# Reviewing a minibinder against a Methanoculleus monooxygenase

The starting design was a helical minibinder of 75 residues, set against a helical stretch and a neighboring strand of the antibiotic biosynthesis monooxygenase from Methanoculleus bourgensis.

Target sequence: MAEREPVYTTGIWLVNPGREEEFIAAWKEFAEWTSRLGGGSLEVLLLQDAEQPQRFVSVGPWKDVPAIRAWRSTPEFGAFMQRAKELCTGIHPAIMKPVVRIGERS

Starting binder: SPERRARARRRREAIERLRELTRAGLMDSDVFPAALADVLDEFGEPGDEGMEAWFRDDAAAMLRALDELEKRIGE

Predicted complex (target, then binder):
């Protein structure tokens, strides 16, 4: 079956208590750079847990896995990840495919 | 099969790159996370020990994690 649906990068980010604003700013800057890399406006989210402010979840769509690999090959990705390592106690990345979608309009 | 040989080659290359960076003392470099991500792609996981080793800057633990993954190259 042809791959017509996007793939997603996800991340669980466990930030050192008290460093949350630094993490948000760093993630935002990197996400803005990332959006320019693909030449378009990919919608990405960084979500903060309402009860545990140190816990974040990110979700971002990609055309395909090769696009993810190209992105991760950049020095900008490496620099952000080393910064995130300084700000976090844990990072859990994943590549995921959508298996259910409700309410999407073409 | 050609697909299995290609996967084994990619796995070997990913492991060797990360091992080289680890031995060179470059776990804190901007090129290390990309090399780590390549291992994740090829094996589905670097193992809990690999991620923990990176967070702790523990080169010996990283090398042990890579030695374990090397046993799975042909799987």
């Amino acid at each position: 079956m042809a791959e017509r649906e996007p793939v997603y990068t996800t991340g669980i980010w466990l930030v050192n208590p008290g460093r949350e604003e630094e993490f948000i700013a760093a993630w935002k800057e990197f996400a803005e750079w990332t959006s320019r890399l693909g030449g378009g406006s990919l919608e990405v989210l960084l979500l903060q847990d309402a009860e545990q402010p140190q816990r974040f979840v990110s979700v971002g769509p990609w055309k395909d896995v090769p696009a993810i690999r190209a992105w991760r090959s950049t020095p900008e990705f490496g620099a952000f990840m080393q910064r995130a390592k300084e700000l976090c106690t844990g990072i859990h990345p994943a590549i995921m495919k959508p298996v259910v979608r409700i309410g999407e309009r073409s | 099969s050609p697909e299995r040989r290609a996967r084994a080659r990619r796995r070997r290359e990913a492991i060797e790159r990360l091992r080289e960076l680890t031995r060179a003392g470059l776990m804190d470099s901007d090129v290390f996370p990309a090399a780590l991500a390549d291992v994740l792609d090829e094996f589905g996981e670097p193992g809990d020990e690999g991620m923990e080793a990176w967070f702790r800057d523990d080169a010996a633990a990283m090398l042990r994690a890579l030695d374990e993954l090397e046993k799975r190259i042909g799987e």

Every structure and effect reported here comes from computation, not measurement.

In the binder's loop before helix 2, M27 and S29 formed backbone hydrogen bonds with target Q82, while D30 lay against G78 and A79. On binder helix 2, P33 nestled among target F77, G78, M81 and Q82, and A37 met R72. Farther along, D41 formed salt bridges with target R69 and R72, and E42 with R69.

Binder helix 3 reached the target's strand. M51 touched target I91, F55 covered K85 and C88 through I91, and W54 rested on M81 and K85, with a backbone hydrogen bond to the latter. Just beyond that helix, binder D57 paired with the charge of target K85.

## Trial 1: D41F/W54T

For the D41F/W54T variant, predicted affinity fell sharply relative to the starting design. No reliable binding pose emerged. Phenylalanine could not reproduce D41's salt bridges with target R69 and R72, and threonine offered much less surface than W54 had laid over target M81 and K85. Either loss could have been responsible.

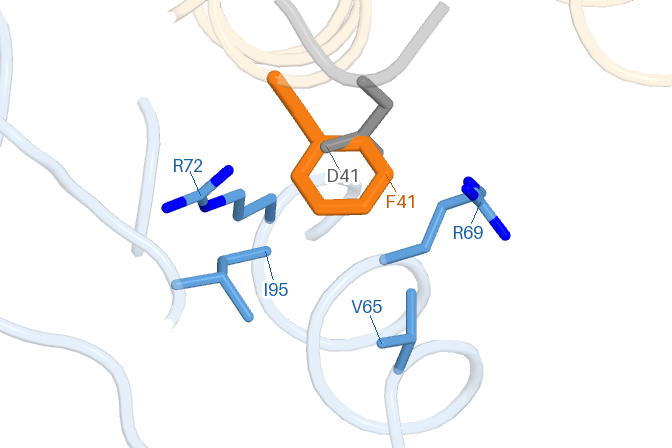
D41F is shown near target R69, R72 and I95, with the old side chain gray, the new one orange and target residues blue. Throughout, dashed lines are the polar contacts of just the one model drawn; the description keeps to bonds found in a majority of the models.

## Trial 2: D28Y

Relative to the running best, still the starting design, D28Y seemed to strongly disfavor complex formation in the prediction. Binder D28 had only grazed target Q82, yet with tyrosine there the binder found no convincing placement. So slight a contact does not explain the result, though a bulky ring may have disturbed the loop whose backbone held Q82.

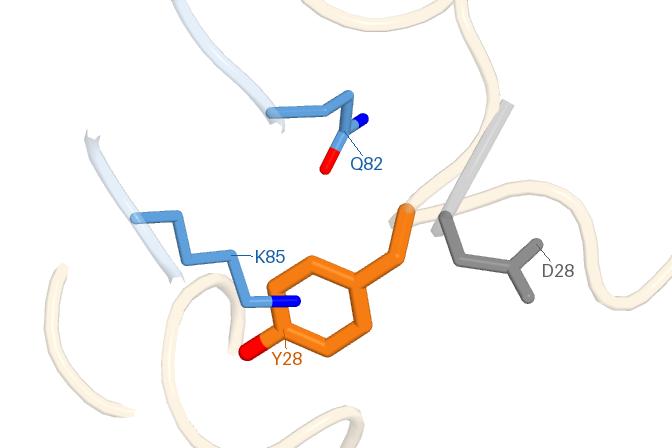
D28Y is shown near target Q82 and K85, with the variant laid onto the earlier pose.

## Trial 3: F32H/F55W

Variant F32H/F55W behaved as a severely compromised binder in the model. Its position on the target became uncertain. Binder F32, on helix 2, had hardly reached target Q82, so a polar histidine there may have mattered more to the binder's own fold. Alternatively, tryptophan may have been too large for F55's place against target K85 and C88 through I91.

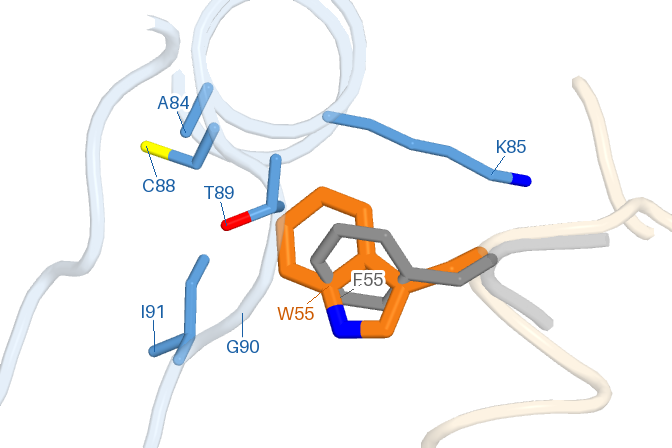
F55W is shown with target K85, C88, T89, G90 and I91.

## Trial 4: P33I

For the P33I variant, the interface was predicted to bind far worse. Proline had fitted against target F77, G78, M81 and Q82, whereas isoleucine reached only Q82. The binder shifted, losing the M27 and S29 hydrogen bonds to target Q82 and the D30 contact with G78. New contacts from binder D28 to K85 and L40 to R72 did not compensate.

Glycine leaves a shallow spot on a helix, and compact proline probably fitted over target G78 more closely than a branched side chain could.

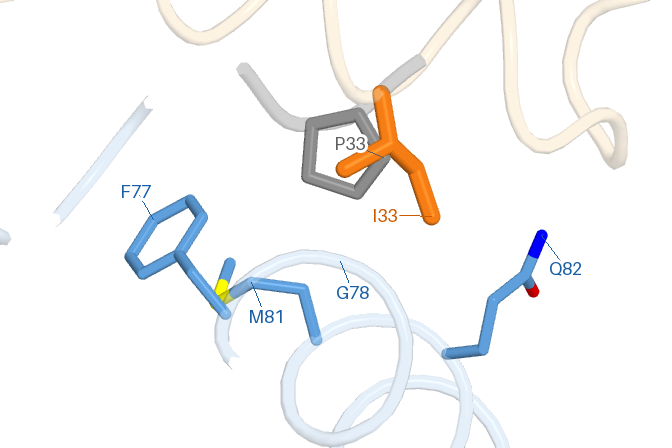
P33I is shown with target F77, G78, M81 and Q82.

## Trial 5: L40E

The short version for L40E: likely worse binding, by the prediction. Binder L40, on helix 2, had made no consistent target contact. Glutamate just brushed target P93, and binder P33 lost touch with F77. A charge may have been poorly suited to this nonpolar neighborhood, although the contacts gave only weak evidence.

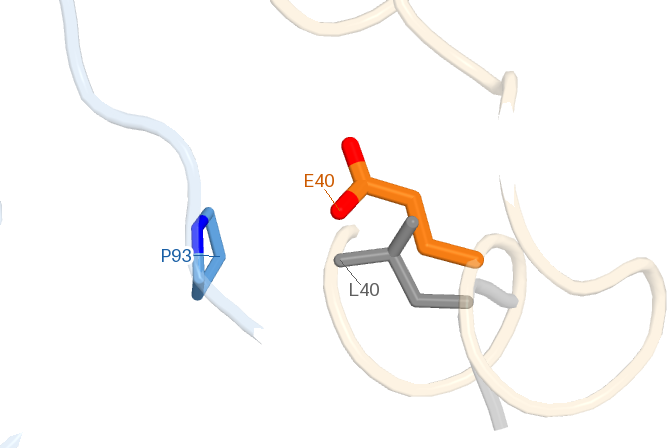
L40E is shown beside target P93.

## Trial 6: D28S

For the D28S variant, predicted affinity rose relative to the running best. Serine skimmed target Q82 much as aspartate had. Elsewhere, binder D38 gained a salt bridge with target R69, and P33 lost its contact with F77.

The local contacts did not account for the gain. Taken with D28Y, it suggested that this loop position preferred a small, neutral side chain. D28S was carried forward as the running best.

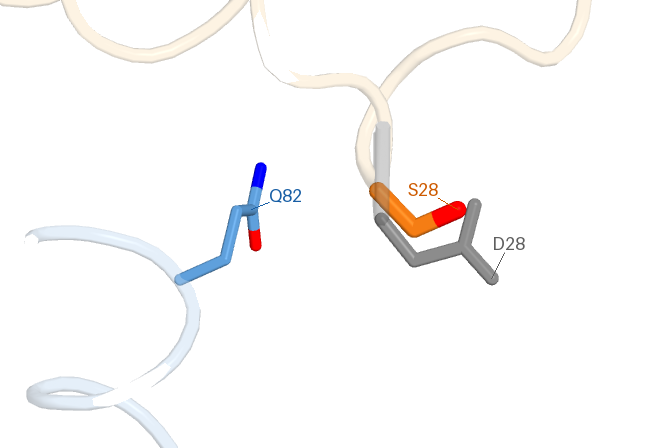
D28S is shown beside target Q82.

## Trial 7: S29N/F55M/D57S

Relative to the running best, S29N/F55M/D57S seemed to disfavor the modelled complex. N29 lost the backbone hydrogen bond to target Q82, and S57 reduced the salt bridge with K85 to a hydrogen bond. M55 left F55's site along the strand for target F77, M81 and P93.

The binder moved as a whole, gaining contacts with target R69, R72 and S73 while its M27 and D30 let go of Q82, G78 and A79. The new arrangement was apparently a poor exchange, but no single mutation could be blamed.

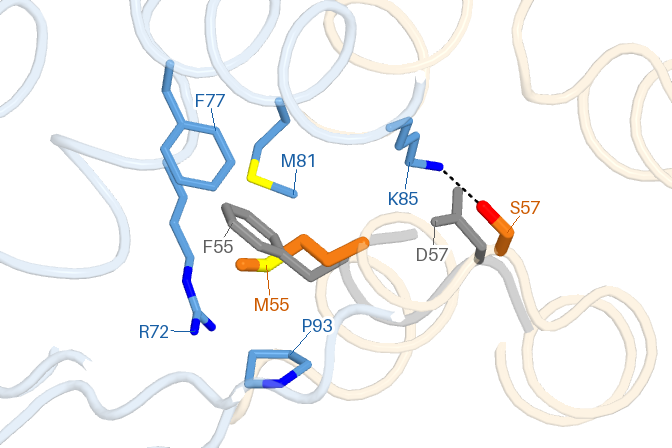
F55M and D57S are shown with target F77, M81, K85 and P93, with the old binder laid onto the new pose.

## Trial 8: W54F

Variant W54F behaved as a weaker binder than the running best in the prediction. Like tryptophan, phenylalanine lay against target M81, Q82 and K85 and kept the backbone hydrogen bond to K85. Binder P33 even regained target F77, and F55 reached M81. The contacts left the decline unexplained, though the smaller ring may have covered the site less fully in this sequence context.

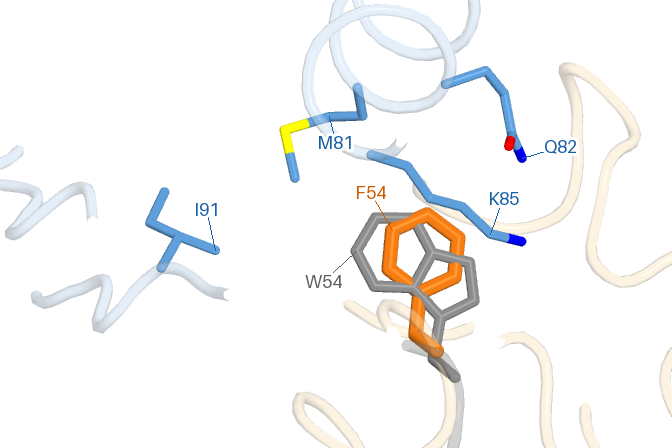
W54F is shown with target M81, Q82, K85 and I91.

## Trial 9: A37Y/E45P/F55I

For the A37Y/E45P/F55I variant, the interface was computed to bind better. Where binder A37 had touched only target R72, tyrosine also reached F77, M81 and P93, spanning the nonpolar patch between helix and strand. I55 kept target T89, G90 and I91 but gave up K85 and C88, and binder M51 settled against I91.

Position 45 made no lasting target contact as either residue, although proline can suit the start of a helix. The added aromatic packing was a plausible source of the gain, but it was not tested alone. All three mutations joined the running best.

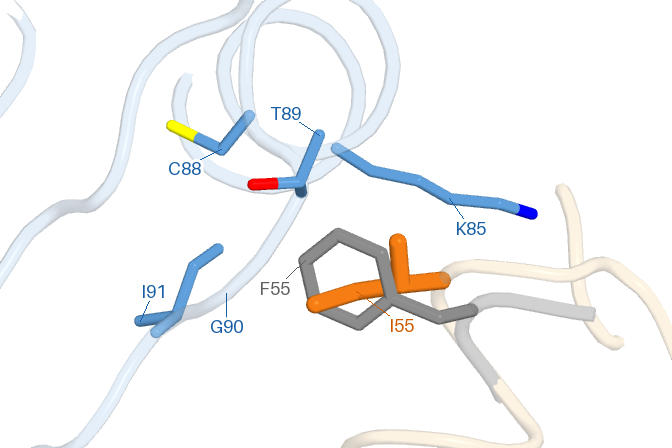
F55I is shown with target K85, C88, T89, G90 and I91.

## Trial 10: M27Q/S29M/A34K

The short version for M27Q/S29M/A34K: much worse predicted binding. The variant had no dependable pose. Binder M27 and S29 had held target Q82 through backbone hydrogen bonds, which can be lost if new side chains reshape a loop. A34 had sat just within reach of target R72 and F77, so lysine there may also have brought crowding or charge repulsion.

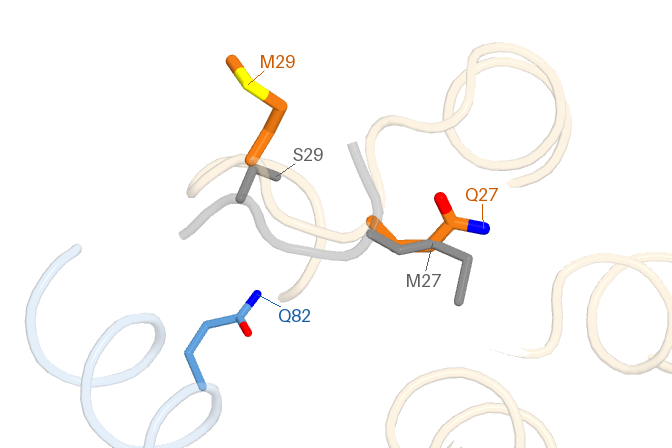
S29M and M27Q are shown beside target Q82.

## Trial 11: G47A/W54F

For the G47A/W54F variant, modelled affinity rose above that of the running best. F54 kept tryptophan's packing against target M81, Q82 and K85, though the backbone hydrogen bond to K85 disappeared. Binder position 47 stayed off the target, but alanine favors a helix more than glycine does and may have steadied helix 3.

W54F alone had lowered predicted binding in trial 8, before A37Y/E45P/F55I was in place. The difference could therefore have come from G47A, from the altered surroundings, or from both. The pair was carried forward.

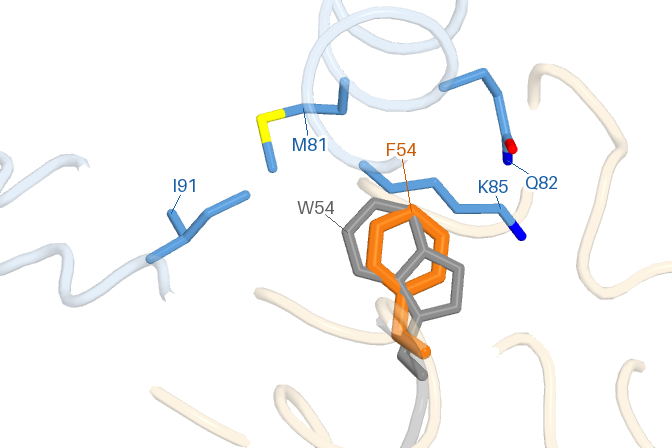
W54F is shown with target M81, Q82, K85 and I91.

## Trial 12: S29R/D30E/D41E

Relative to the running best, S29R/D30E/D41E was predicted to strongly disfavor complex formation. No clear docking arrangement remained. Both glutamates preserved charge but added length, one where binder D30 lay close to target G78 and A79, the other where D41 paired with R69 and R72. Arginine also put bulk and positive charge into the loop holding target Q82. The effects could not be separated.

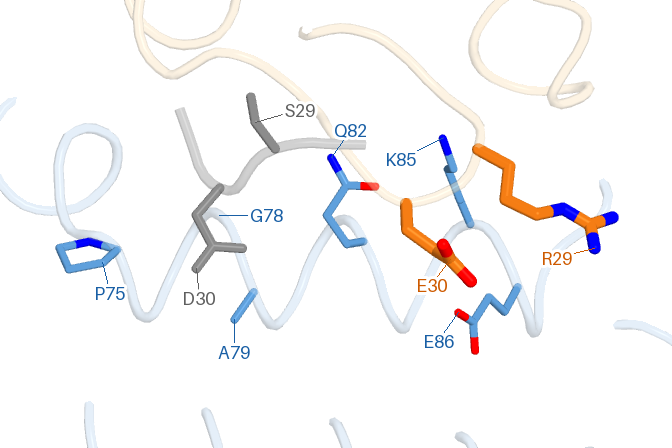
D30E and S29R are shown near target G78, A79, Q82 and K85, with the variant laid onto the earlier pose.

## Trial 13: M27T/P33L/M51Y

Variant M27T/P33L/M51Y behaved as a badly compromised binder in the computation. It could not be placed with confidence. Leucine replaced the compact proline against target F77, G78 and M81, recalling P33I. However, threonine also altered a loop residue bonded to target Q82, and a rigid tyrosine replaced the flexible methionine on I91 and P93, so the cause remained open.

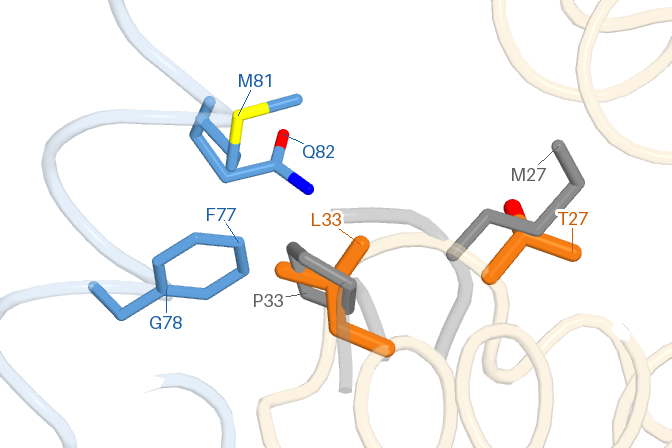
P33L and M27T are shown with target F77, G78, M81 and Q82.

## Trial 14: S28R/Y37W/D41M

For the S28R/Y37W/D41M variant, the interface was expected to bind worse. R28 touched target Q82 and K85 as lightly as serine had, and W37 met the same residues as tyrosine. M41 traded the salt bridges with target R69 and R72 for nonpolar contact with P93 and I95.

Binder P33 gained target Q82 and F54 gained a backbone hydrogen bond to K85, without rescuing the result. The lost charge pairing was the most visible cost, though the other two mutations may have contributed.

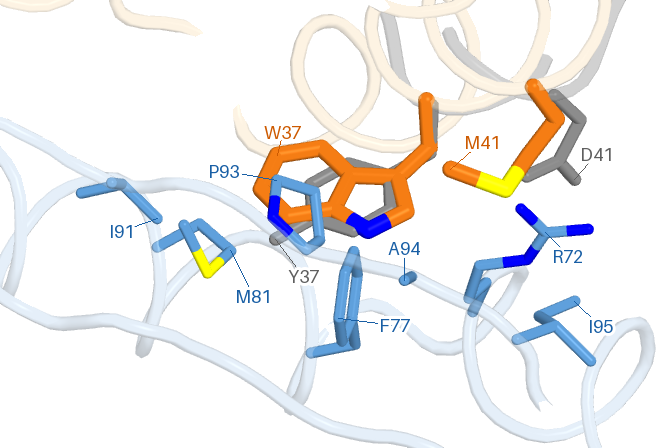
Y37W and D41M are shown with target R72, F77, M81, P93 and I95.

## Trial 15: D41N

The short version for D41N: likely far worse binding, as modelled. Asparagine lost the salt bridges with target R69 and R72 and found no stable partner. The binder slid, bringing Y37 against target S73 and T74 and P33 against Q82, while P33 left F77 and M81 and D30 left A79.

Since asparagine is nearly the size of aspartate but neutral, this single mutation was the clearest evidence that charge at position 41 helped hold the pose.

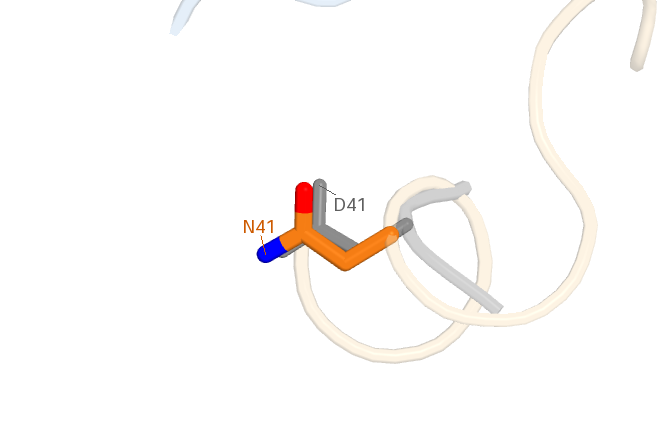
D41N is shown with the old binder laid onto the new pose and no target residue close enough to be drawn.

## Trial 16: D30E/F54R

For the D30E/F54R variant, computed affinity fell steeply relative to the running best. No trustworthy pose was found. Arginine replaced the ring lying on target M81, Q82 and K85, putting a positive charge beside that lysine. Glutamate again lengthened the side chain over target G78 and A79. Both variants containing D30E fared very poorly, but neither isolated it.

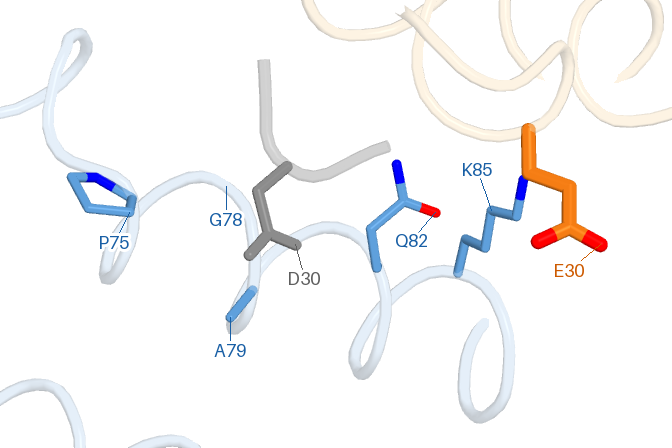
D30E is shown near target P75, G78, A79 and Q82, with the variant laid onto the earlier pose.

## Trial 17: D41P/D48Y

Relative to the running best, D41P/D48Y seemed to heavily disfavor the predicted complex. The binding geometry was left unresolved. Proline removed the charge facing target R69 and R72 and may have distorted binder helix 2. D48, on helix 3, had made only glancing contact with target H92. Given D41N, the change at position 41 might have sufficed, though tyrosine's part was unknown.

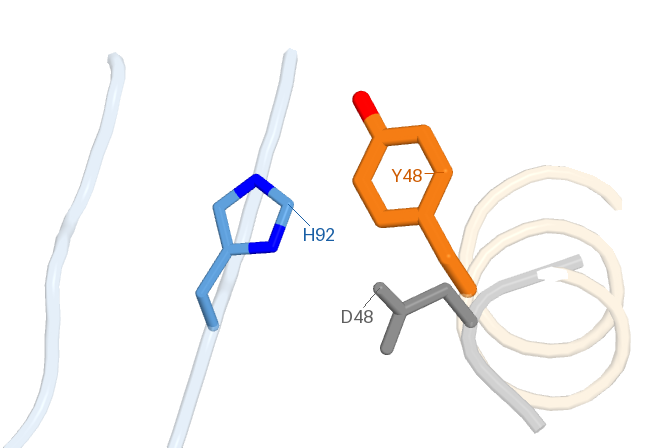
D48Y is shown near target H92, with the variant laid onto the earlier pose.

## The final design

The best design overall came from trial 11 and carried D28S/A37Y/E45P/G47A/W54F/F55I. It was predicted to bind far better than the starting design, with a confidently modelled interface.

Final binder: SPERRARARRRREAIERLRELTRAGLMSSDVFPAALYDVLDEFGPPADEGMEAFIRDDAAAMLRALDELEKRIGE

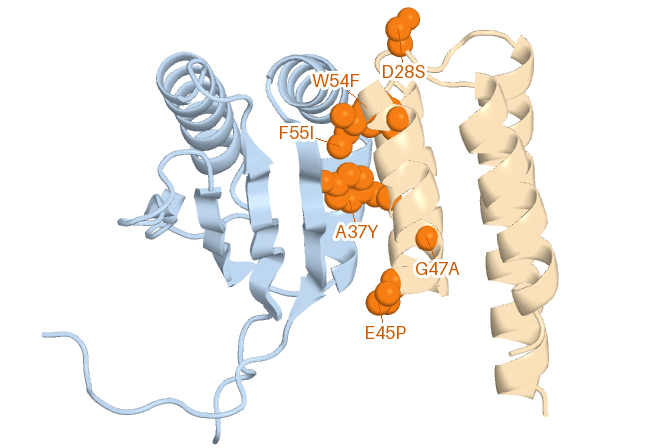
The final complex is shown with the target pale blue, the binder pale orange and side chains that differ from the start as orange spheres.

## What the predictions favored

The predictions favored nonpolar coverage between the target's helix and strand. Compact P33 sat over target F77, G78 and M81, and aromatic Y37 spanned R72, F77, M81 and P93. Binder L40, M51 and I55 supplied aliphatic contact along the strand, from T89 to P93. Position 54 suited an aromatic ring against target M81, Q82 and K85, with the choice of ring depending on context.

Polar contacts framed that patch. Binder D41 paired with target R69 and R72, and every variant replacing it fared worse, even one with glutamate, though only D41N was tested alone. Binder D57 paired with target K85. The loop held target Q82 through backbone hydrogen bonds at M27 and S29, laid D30 over G78 and A79, and did best with a small serine at 28.

The clearest things to avoid, each seen in isolation, were tyrosine at binder position 28, isoleucine at 33, glutamate at 40 and loss of the charge at 41. Combined mutations also argued, less firmly, for leaving M27, S29 and D30 alone and against tryptophan at 55 or polar residues at 54.